The starting design was a 65-residue minibinder, modelled against a Peptidase C39-like domain-containing protein from Methanosarcina. It sat with its fourth strand paired along a target strand and its helix lying across the neighbouring side chains.

Target sequence, possibly a single domain of the protein: MKNCPKNNHQSCRFWFCSKLLSVPVYSQATTYYCVPARAAMITAYYKGSSPSQSSIYKTMQGVAPKGIDNSRALLYYKSSNGLNKPNSRSSFNIRYFADIRTQIDNNRPLQSNTATHARVCVGYQDNRYLTSYLRLNDPWPNGHSDWEAFGSESDRIYVKSFNSSFFRCEGYE

Starting binder sequence: MIKVKIEKKSKNELLVTATDENGKTTKATWKVSKKDGYIFLWLLEGIDSDEFAGKVAMIIIEKLR

Folding the sequences together gives this model.
Amino acid sequence: MKNCPKNNHQSCRFWFCSKLLSVPVYSQATTYYCVPARAAMITAYYKGSSPSQSSIYKTMQGVAPKGIDNSRALLYYKSSNGLNKPNSRSSFNIRYFADIRTQIDNNRPLQSNTATHARVCVGYQDNRYLTSYLRLNDPWPNGHSDWEAFGSESDRIYVKSFNSSFFRCEGYE
Amino acid sequence: MIKVKIEKKSKNELLVTATDENGKTTKATWKVSKKDGYIFLWLLEGIDSDEFAGKVAMIIIEKLR
Repeated sequence: MKNCPKNNHQSCRFWFCSKLLSVPVYSQATTYYCVPARAAMITAYYKGSSPSQSSIYKTMQGVAPKGIDNSRALLYYKSSNGLNKPNSRSSFNIRYFADIRTQIDNNRPLQSNTATHARVCVGYQDNRYLTSYLRLNDPWPNGHSDWEAFGSESDRIYVKSFNSSFFRCEGYE
Repeated sequence: MIKVKIEKKSKNELLVTATDENGKTTKATWKVSKKDGYIFLWLLEGIDSDEFAGKVAMIIIEKLR
């Protein structure tokens, strides 16, 4: 019951803090478009709409029917004809929940990779000393959004695309 | 799949009925605060399992976003 906010002389047993960004959920246009579909969702978040996934694929210099790796995905994020975030970069080995929380707190969705698949991290629930969760938009097979326990995946790659700010999810005393 | 029904008791208090996969129903009282895209939830009473409370909270947040 630690760190419960005061509430009119009542105690609370437990508290949770979450933040969810309004990132639309898209389905992949074809089987090898998980990276373009992810980029489309991120673009729609920042710009209100997105180019087609095939247009994004071309900007990433895709060669059909091959998927897109992270170095090629950055071509779109940096491009003035794409997301126009020239300071975008991949961060390997972001393994701490607090780093992901900081990005979401700054209104920045993140890329989430498994060994074989690409998704967007659009939010979190901070469960304090219990397992915390990430909200992931998954474009395959039909676009959907679901909670995934933090720490259930290896080899996550997160793109930092904006200036930082320092808000955190906080409880009241 | 946990099914959640939310009834607003007051501006900042929710009565939440959760039905688990086995059909067991649990009622709990929560306090909620929404600010700048954040949702804060406090479990006031009605759920004994912290893990179950966390799962219910995630569904509440989906319905309130």

All structures and effects on binding described here came from computation, not from experiment.

The backbones of binder Ile39, Leu41 and Leu43 were hydrogen-bonded to target Ser18, Phe16, Phe14 and Arg13. Binder Trp30, Ala53 and Ala57 gathered around target Phe16, while binder Met58 rested against target Gln125, Tyr133 and Trp147. Each mutant was made from, and compared with, the best design up to that point, called the parent sequence.

The I47L+D48N mutant ranked about level with the starting design and was not kept. Binder loop residue 47 bonded to target Arg13 through its backbone, which leucine did just as isoleucine had. Binder Asn48 lost the backbone hydrogen bond that aspartate had made to the same arginine, at no evident cost.

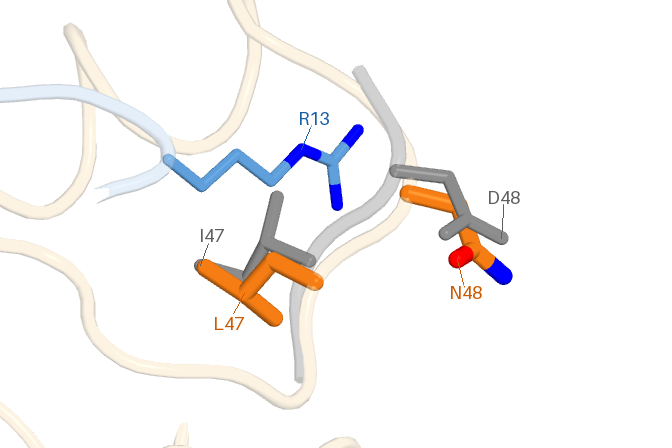
I47L+D48N beside target Arg13, with old side chains in gray, new ones in orange and target residues in blue. The close-ups each come from a single predicted structure, whose polar contacts are dashed; a bond that most other predictions lack is treated as absent in the text.

Y38K+L44F scored above the parent sequence and replaced it. On the binder's pairing strand, Lys38 kept the tyrosine's contacts with target Cys17 and Lys19, formed a salt bridge with Asp105 and hydrogen-bonded to Tyr124, although it came near the like charge of target Arg101. In the following binder loop, Leu44 had touched only target Cys12, whereas the larger Phe44 also reached Asn7 and Ser11. The pair did not reveal which mutation supplied the gain.

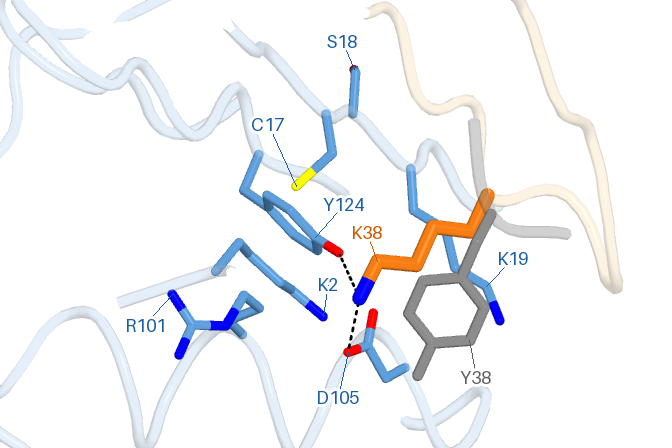
Y38K among target Cys17, Lys19, Arg101, Asp105 and Tyr124.

F40M+D50E was predicted to bind far better, and both mutations were carried forward. Binder Met40 lay against target Cys17 as phenylalanine had. In the binder helix, Asp50 had formed a salt bridge with target Arg13 and touched Tyr129; the longer Glu50 lay against target Phe14 and Leu130 instead. Binder Ala53 also gained contact with target Phe16. A better seating of the helix on this hydrophobic patch may have contributed, but neither mutation was tested alone.

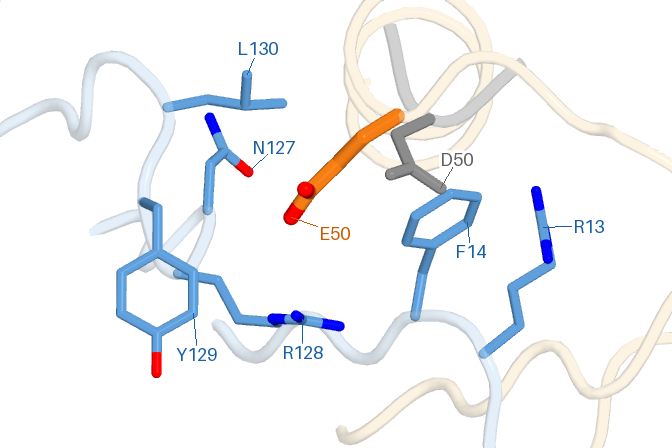
D50E with target Arg13, Phe14, Tyr129 and Leu130.

L41Q+F44S ranked far worse and was discarded. In the parent sequence, binder Leu41 paired with the backbone of target Phe16, and binder Phe44 covered target Gln10, Ser11 and Cys12. The mutant could not be placed reliably, so its contacts were unknown. Replacing two hydrophobic side chains with polar ones may have destabilized the pairing strand and its loop.

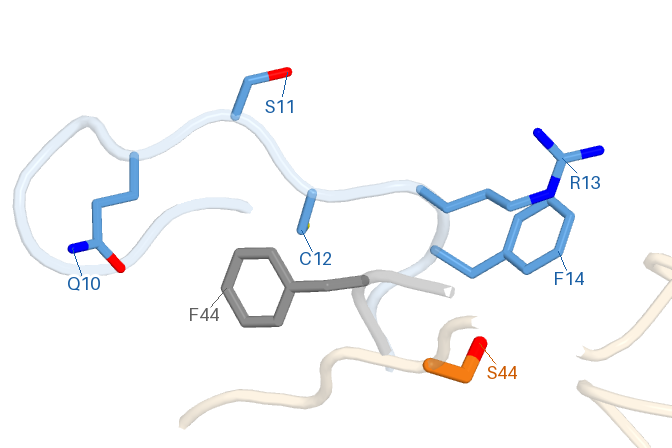
F44S superimposed on the parent pose, near target Gln10, Ser11 and Cys12.

K31A+F44I scored far below the parent sequence. Neither lysine nor alanine at binder position 31, in the third strand, held a consistent contact with the target. Binder Ile44 gave up the ring's contacts with target Gln10 to Cys12 and only grazed Arg13. The binder also moved, and its Glu50 lost target Leu130. A β-branched residue may have fitted this loop poorly, although an effect of Ala31 could not be excluded.

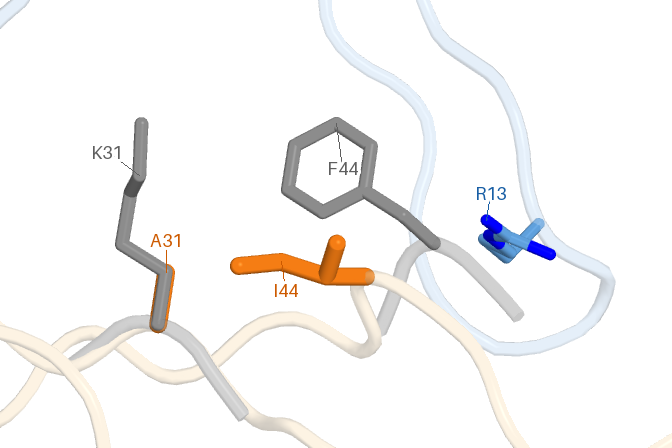
K31A+F44I with target Arg13, the parent binder superimposed on the mutant's pose.

With L43E+I61H, predicted binding was far worse. Binder Leu43 had paired with the backbones of target Arg13 and Phe14. Glu43 gained a salt bridge to Arg13 and a hydrogen bond to target Trp15, but lost the Phe14 pairing. In the helix, binder His61 kept the isoleucine's contact with target Ser18, adding a hydrogen bond there and a contact with Phe16. The binder settled differently, its Trp30 moving from target Phe16 to Trp15, which suggested that the new polar bonds did not make up for a disturbed strand alignment.

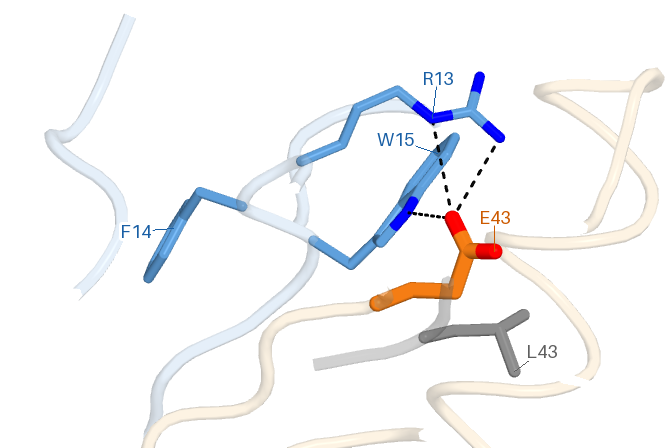
L43E alongside target Arg13, Phe14 and Trp15.

The A53P+R65K mutant ranked far worse. Binder Ala53 had touched both target Phe14 and Phe16, but Pro53 reached only Phe14. At the binder's C terminus, Arg65 had hydrogen-bonded to target Ser18 and leaned on Leu20, whereas Lys65 made no lasting contact. Binder Trp30 and Trp42 also lost target Phe16 and Trp15, respectively. Proline lacks an amide hydrogen and may have distorted the helix, though the loss at the terminus could also have mattered.

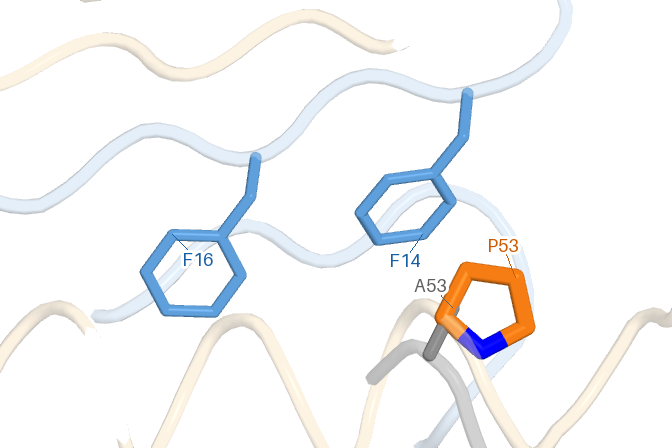
A53P facing target Phe14 and Phe16.

A53F, made alone, scored far below the parent sequence. Despite its size, binder Phe53 only brushed target Phe14 and lost the alanine's contact with Phe16. The salt bridge from binder Asp48 to target Arg13 disappeared, as did the contact of binder Met58 with target Tyr133. The likely inference was that the two target rings left room for a methyl group but not for another ring.

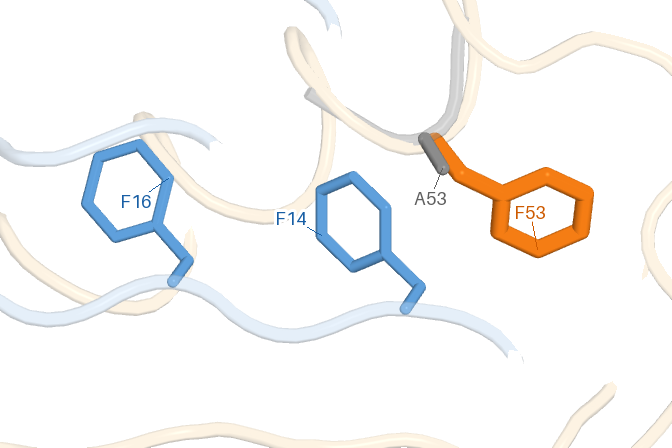
A53F facing target Phe14 and Phe16.

L41Y+R65V was predicted to bind far worse. No dependable model of the complex emerged, leaving the fate of binder Leu41's pairing with target Phe16 unknown, along with that of binder Arg65's contacts with target Ser18 and Leu20. A bulky tyrosine may have crowded the middle of the pairing strand, but its effect could not be separated from that of Val65.

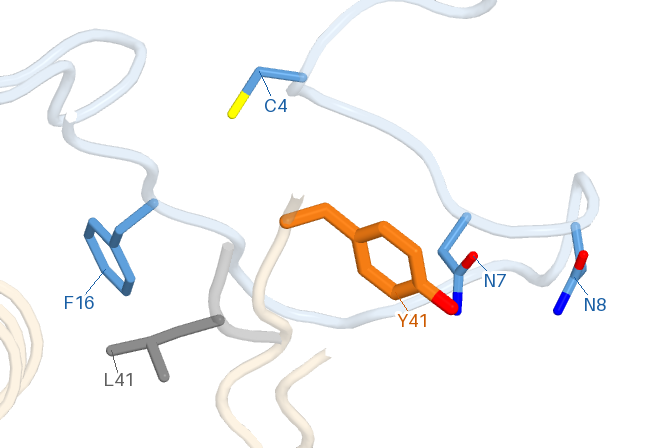
L41Y superimposed on the parent pose, with target Cys4, Asn7, Asn8 and Phe16.

D48E+E62A left the ranking essentially unchanged, so the parent sequence stayed. Binder Glu48 kept the backbone hydrogen bond to target Arg13 but not the aspartate's salt bridge. In the helix, binder Glu62 had only skimmed target Trp147, and Ala62 held no contact. Neither original side chain appeared essential in this background.

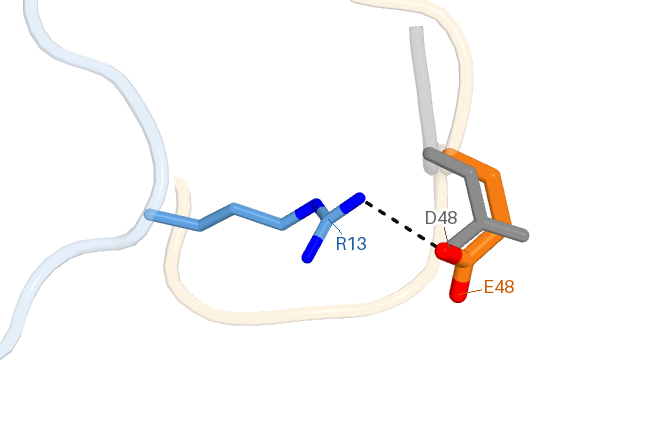
D48E next to target Arg13.

F44L+E50D, which restored two starting residues, ranked far worse. Binder Leu44 retained only a glancing contact with target Gln10, where phenylalanine had spanned Gln10 to Cys12. Binder Asp50 still touched target Phe14 and Leu130 and regained its salt bridge with Arg13. The visible loss was therefore in the loop, but contacts alone could not divide the decline between the mutations.

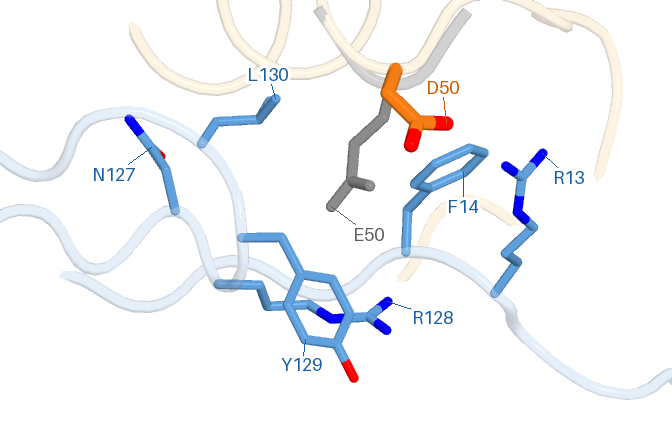
E50D with target Arg13, Phe14, Arg128 and Leu130.

K38T+A57V scored on a par with the parent sequence and was not adopted. Binder Thr38 gave up the lysine's contacts with target Cys17, Lys19 and Asp105, including the salt bridge, and touched Phe167 instead. In the helix, binder Val57 kept the alanine's contact with target Phe16 and added Gln125. The changes may have offset each other, or each may have mattered little.

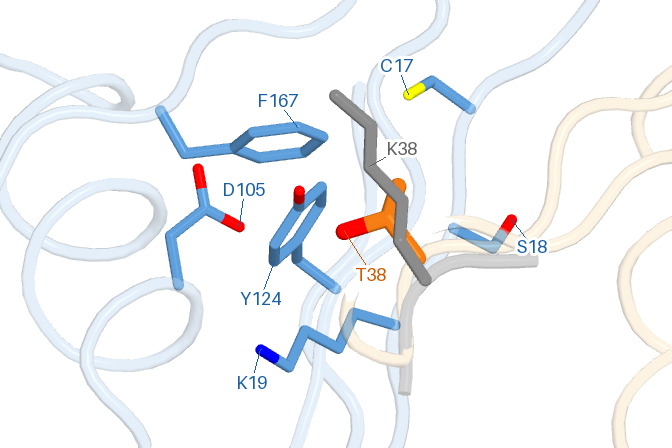
K38T with target Cys17, Lys19, Asp105 and Phe167, the parent binder superimposed on the mutant's pose.

K38Y ranked better, and this mutant became the parent sequence. Back at binder position 38, tyrosine retained the contacts with target Cys17, Lys19 and Asp105, with a hydrogen bond to Asp105 in place of the salt bridge. It also lay along target Lys2, Asn3, Cys4 and Pro5 and bonded to the Lys2 backbone. Nearby, binder Trp42 gained target Asn7 and His9, and binder Met40 gained target Trp15. A broad ring with a polar tip apparently suited this site more than a positive charge did, hinting that the earlier gain from Y38K+L44F had not come from the lysine.

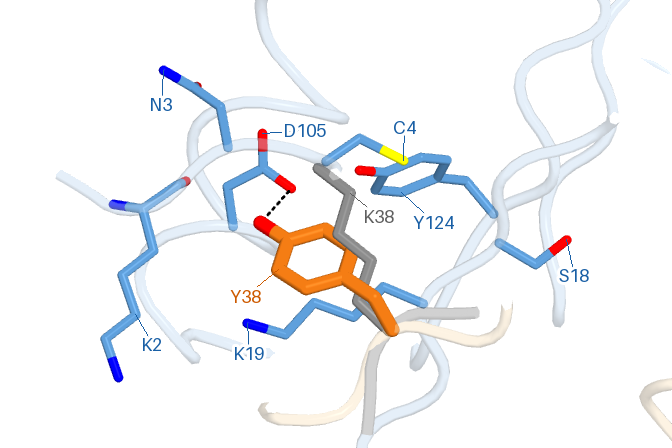
K38Y among target Lys2, Asn3, Cys4, Lys19 and Asp105.

S33I+F44L scored below the new parent sequence. Binder position 33, in the third strand, had no persistent target partner as either serine or isoleucine. Binder Leu44 kept target Cys12 but lost His9 and Ser11, while binder Tyr38 lost target Asn3, Cys4 and its bond to Lys2. A looser hold on the target's N-terminal loop could have explained the decline.

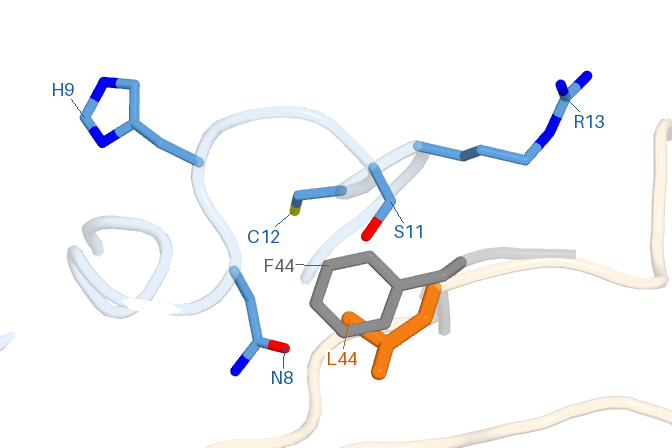
F44L near target His9, Ser11 and Cys12.

For L43R+D48Y, the prediction was far worse binding. Binder Leu43 had paired with target Arg13 and Phe14, and binder Asp48 had formed a salt bridge with Arg13; the mutant gave no trustworthy arrangement to compare. Adding a positive charge and removing a negative one near that arginine was plausibly unfavorable. Since the mutant carrying Glu43 had also fared badly, loss of the hydrophobic leucine was another possible cause.

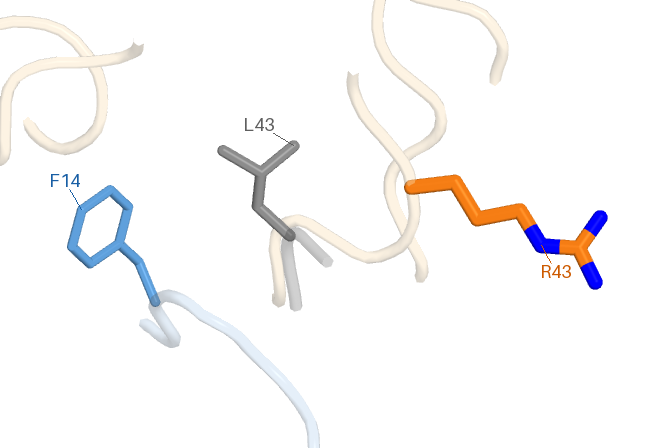
L43R superimposed on the parent pose, beside target Phe14.

E51D ranked about the same as the parent sequence and was not retained. Both acids at this binder helix position made only marginal contact with target Leu130, consistent with a peripheral site indifferent to one methylene group.

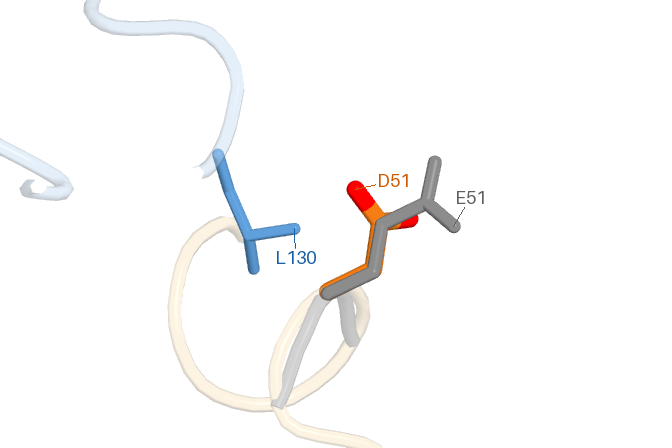
E51D near target Leu130.

F44L on its own scored about level with the parent sequence, which kept Phe44. Binder Leu44 held target Cys12 and exchanged His9 and Ser11 for Gln10, while target Phe14 gained contact with binder Leu43 and lost binder Ala53. Leucine was thus tolerated here. This implicated Ile33, alone or together with Leu44, in the decline of S33I+F44L, although no direct contact explained it. It also cast suspicion on Asp50 in F44L+E50D, less firmly because that mutant had a different parent sequence.

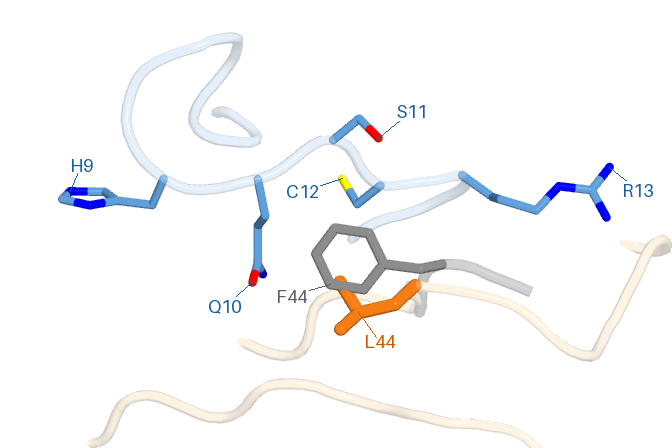
F44L near target His9, Gln10, Ser11 and Cys12.

The best design overall was the one obtained with K38Y. It differed from the start by F40M+L44F+D50E, ranked far better than the starting design and had a confidently predicted interface.

Final binder sequence: MIKVKIEKKSKNELLVTATDENGKTTKATWKVSKKDGYIMLWLFEGIDSEEFAGKVAMIIIEKLR

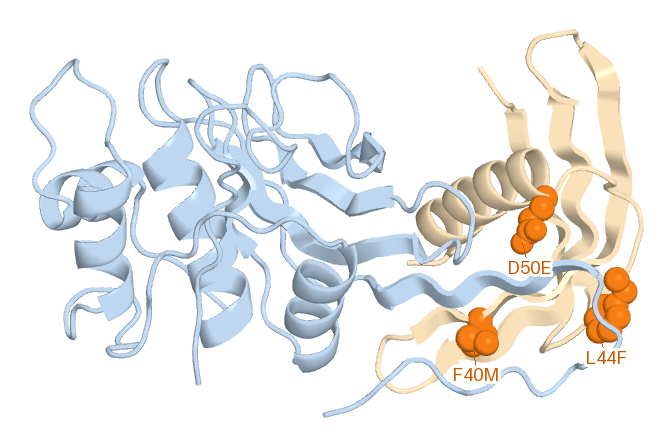
The whole final complex, with the target in pale blue, the binder in pale orange and the side chains of binder Met40, Phe44 and Glu50 as orange spheres.

Overall, the predictions favored a binder that paired its backbone at positions 39, 41 and 43 with the target strand from Arg13 to Ser18, with leucine retained at 41 and 43. Tyrosine was preferred to lysine at binder position 38, where it linked target Asp105 with the N-terminal loop. Binder Met40 and Trp42 covered target Trp15 and its neighbours, and either phenylalanine or leucine at 44 served against target Cys12 in the final background. On the binder helix, the predictions favored a small alanine at 53 against target Phe14 and Phe16, and glutamate at 50, introduced together with Met40, which ended up touching target Phe14 and Leu130 and forming a salt bridge with Arg128. Binder Trp30, Ala57, Met58 and Ile61 completed the hydrophobic face, while positions 48 and 51 tolerated conservative changes.

The clearest thing to avoid was a bulky ring at binder position 53. On the evidence of paired mutations only, the predictions also disfavored proline at 53, charged residues at 43, glutamine or tyrosine at 41, serine or isoleucine at 44, and isoleucine at 33.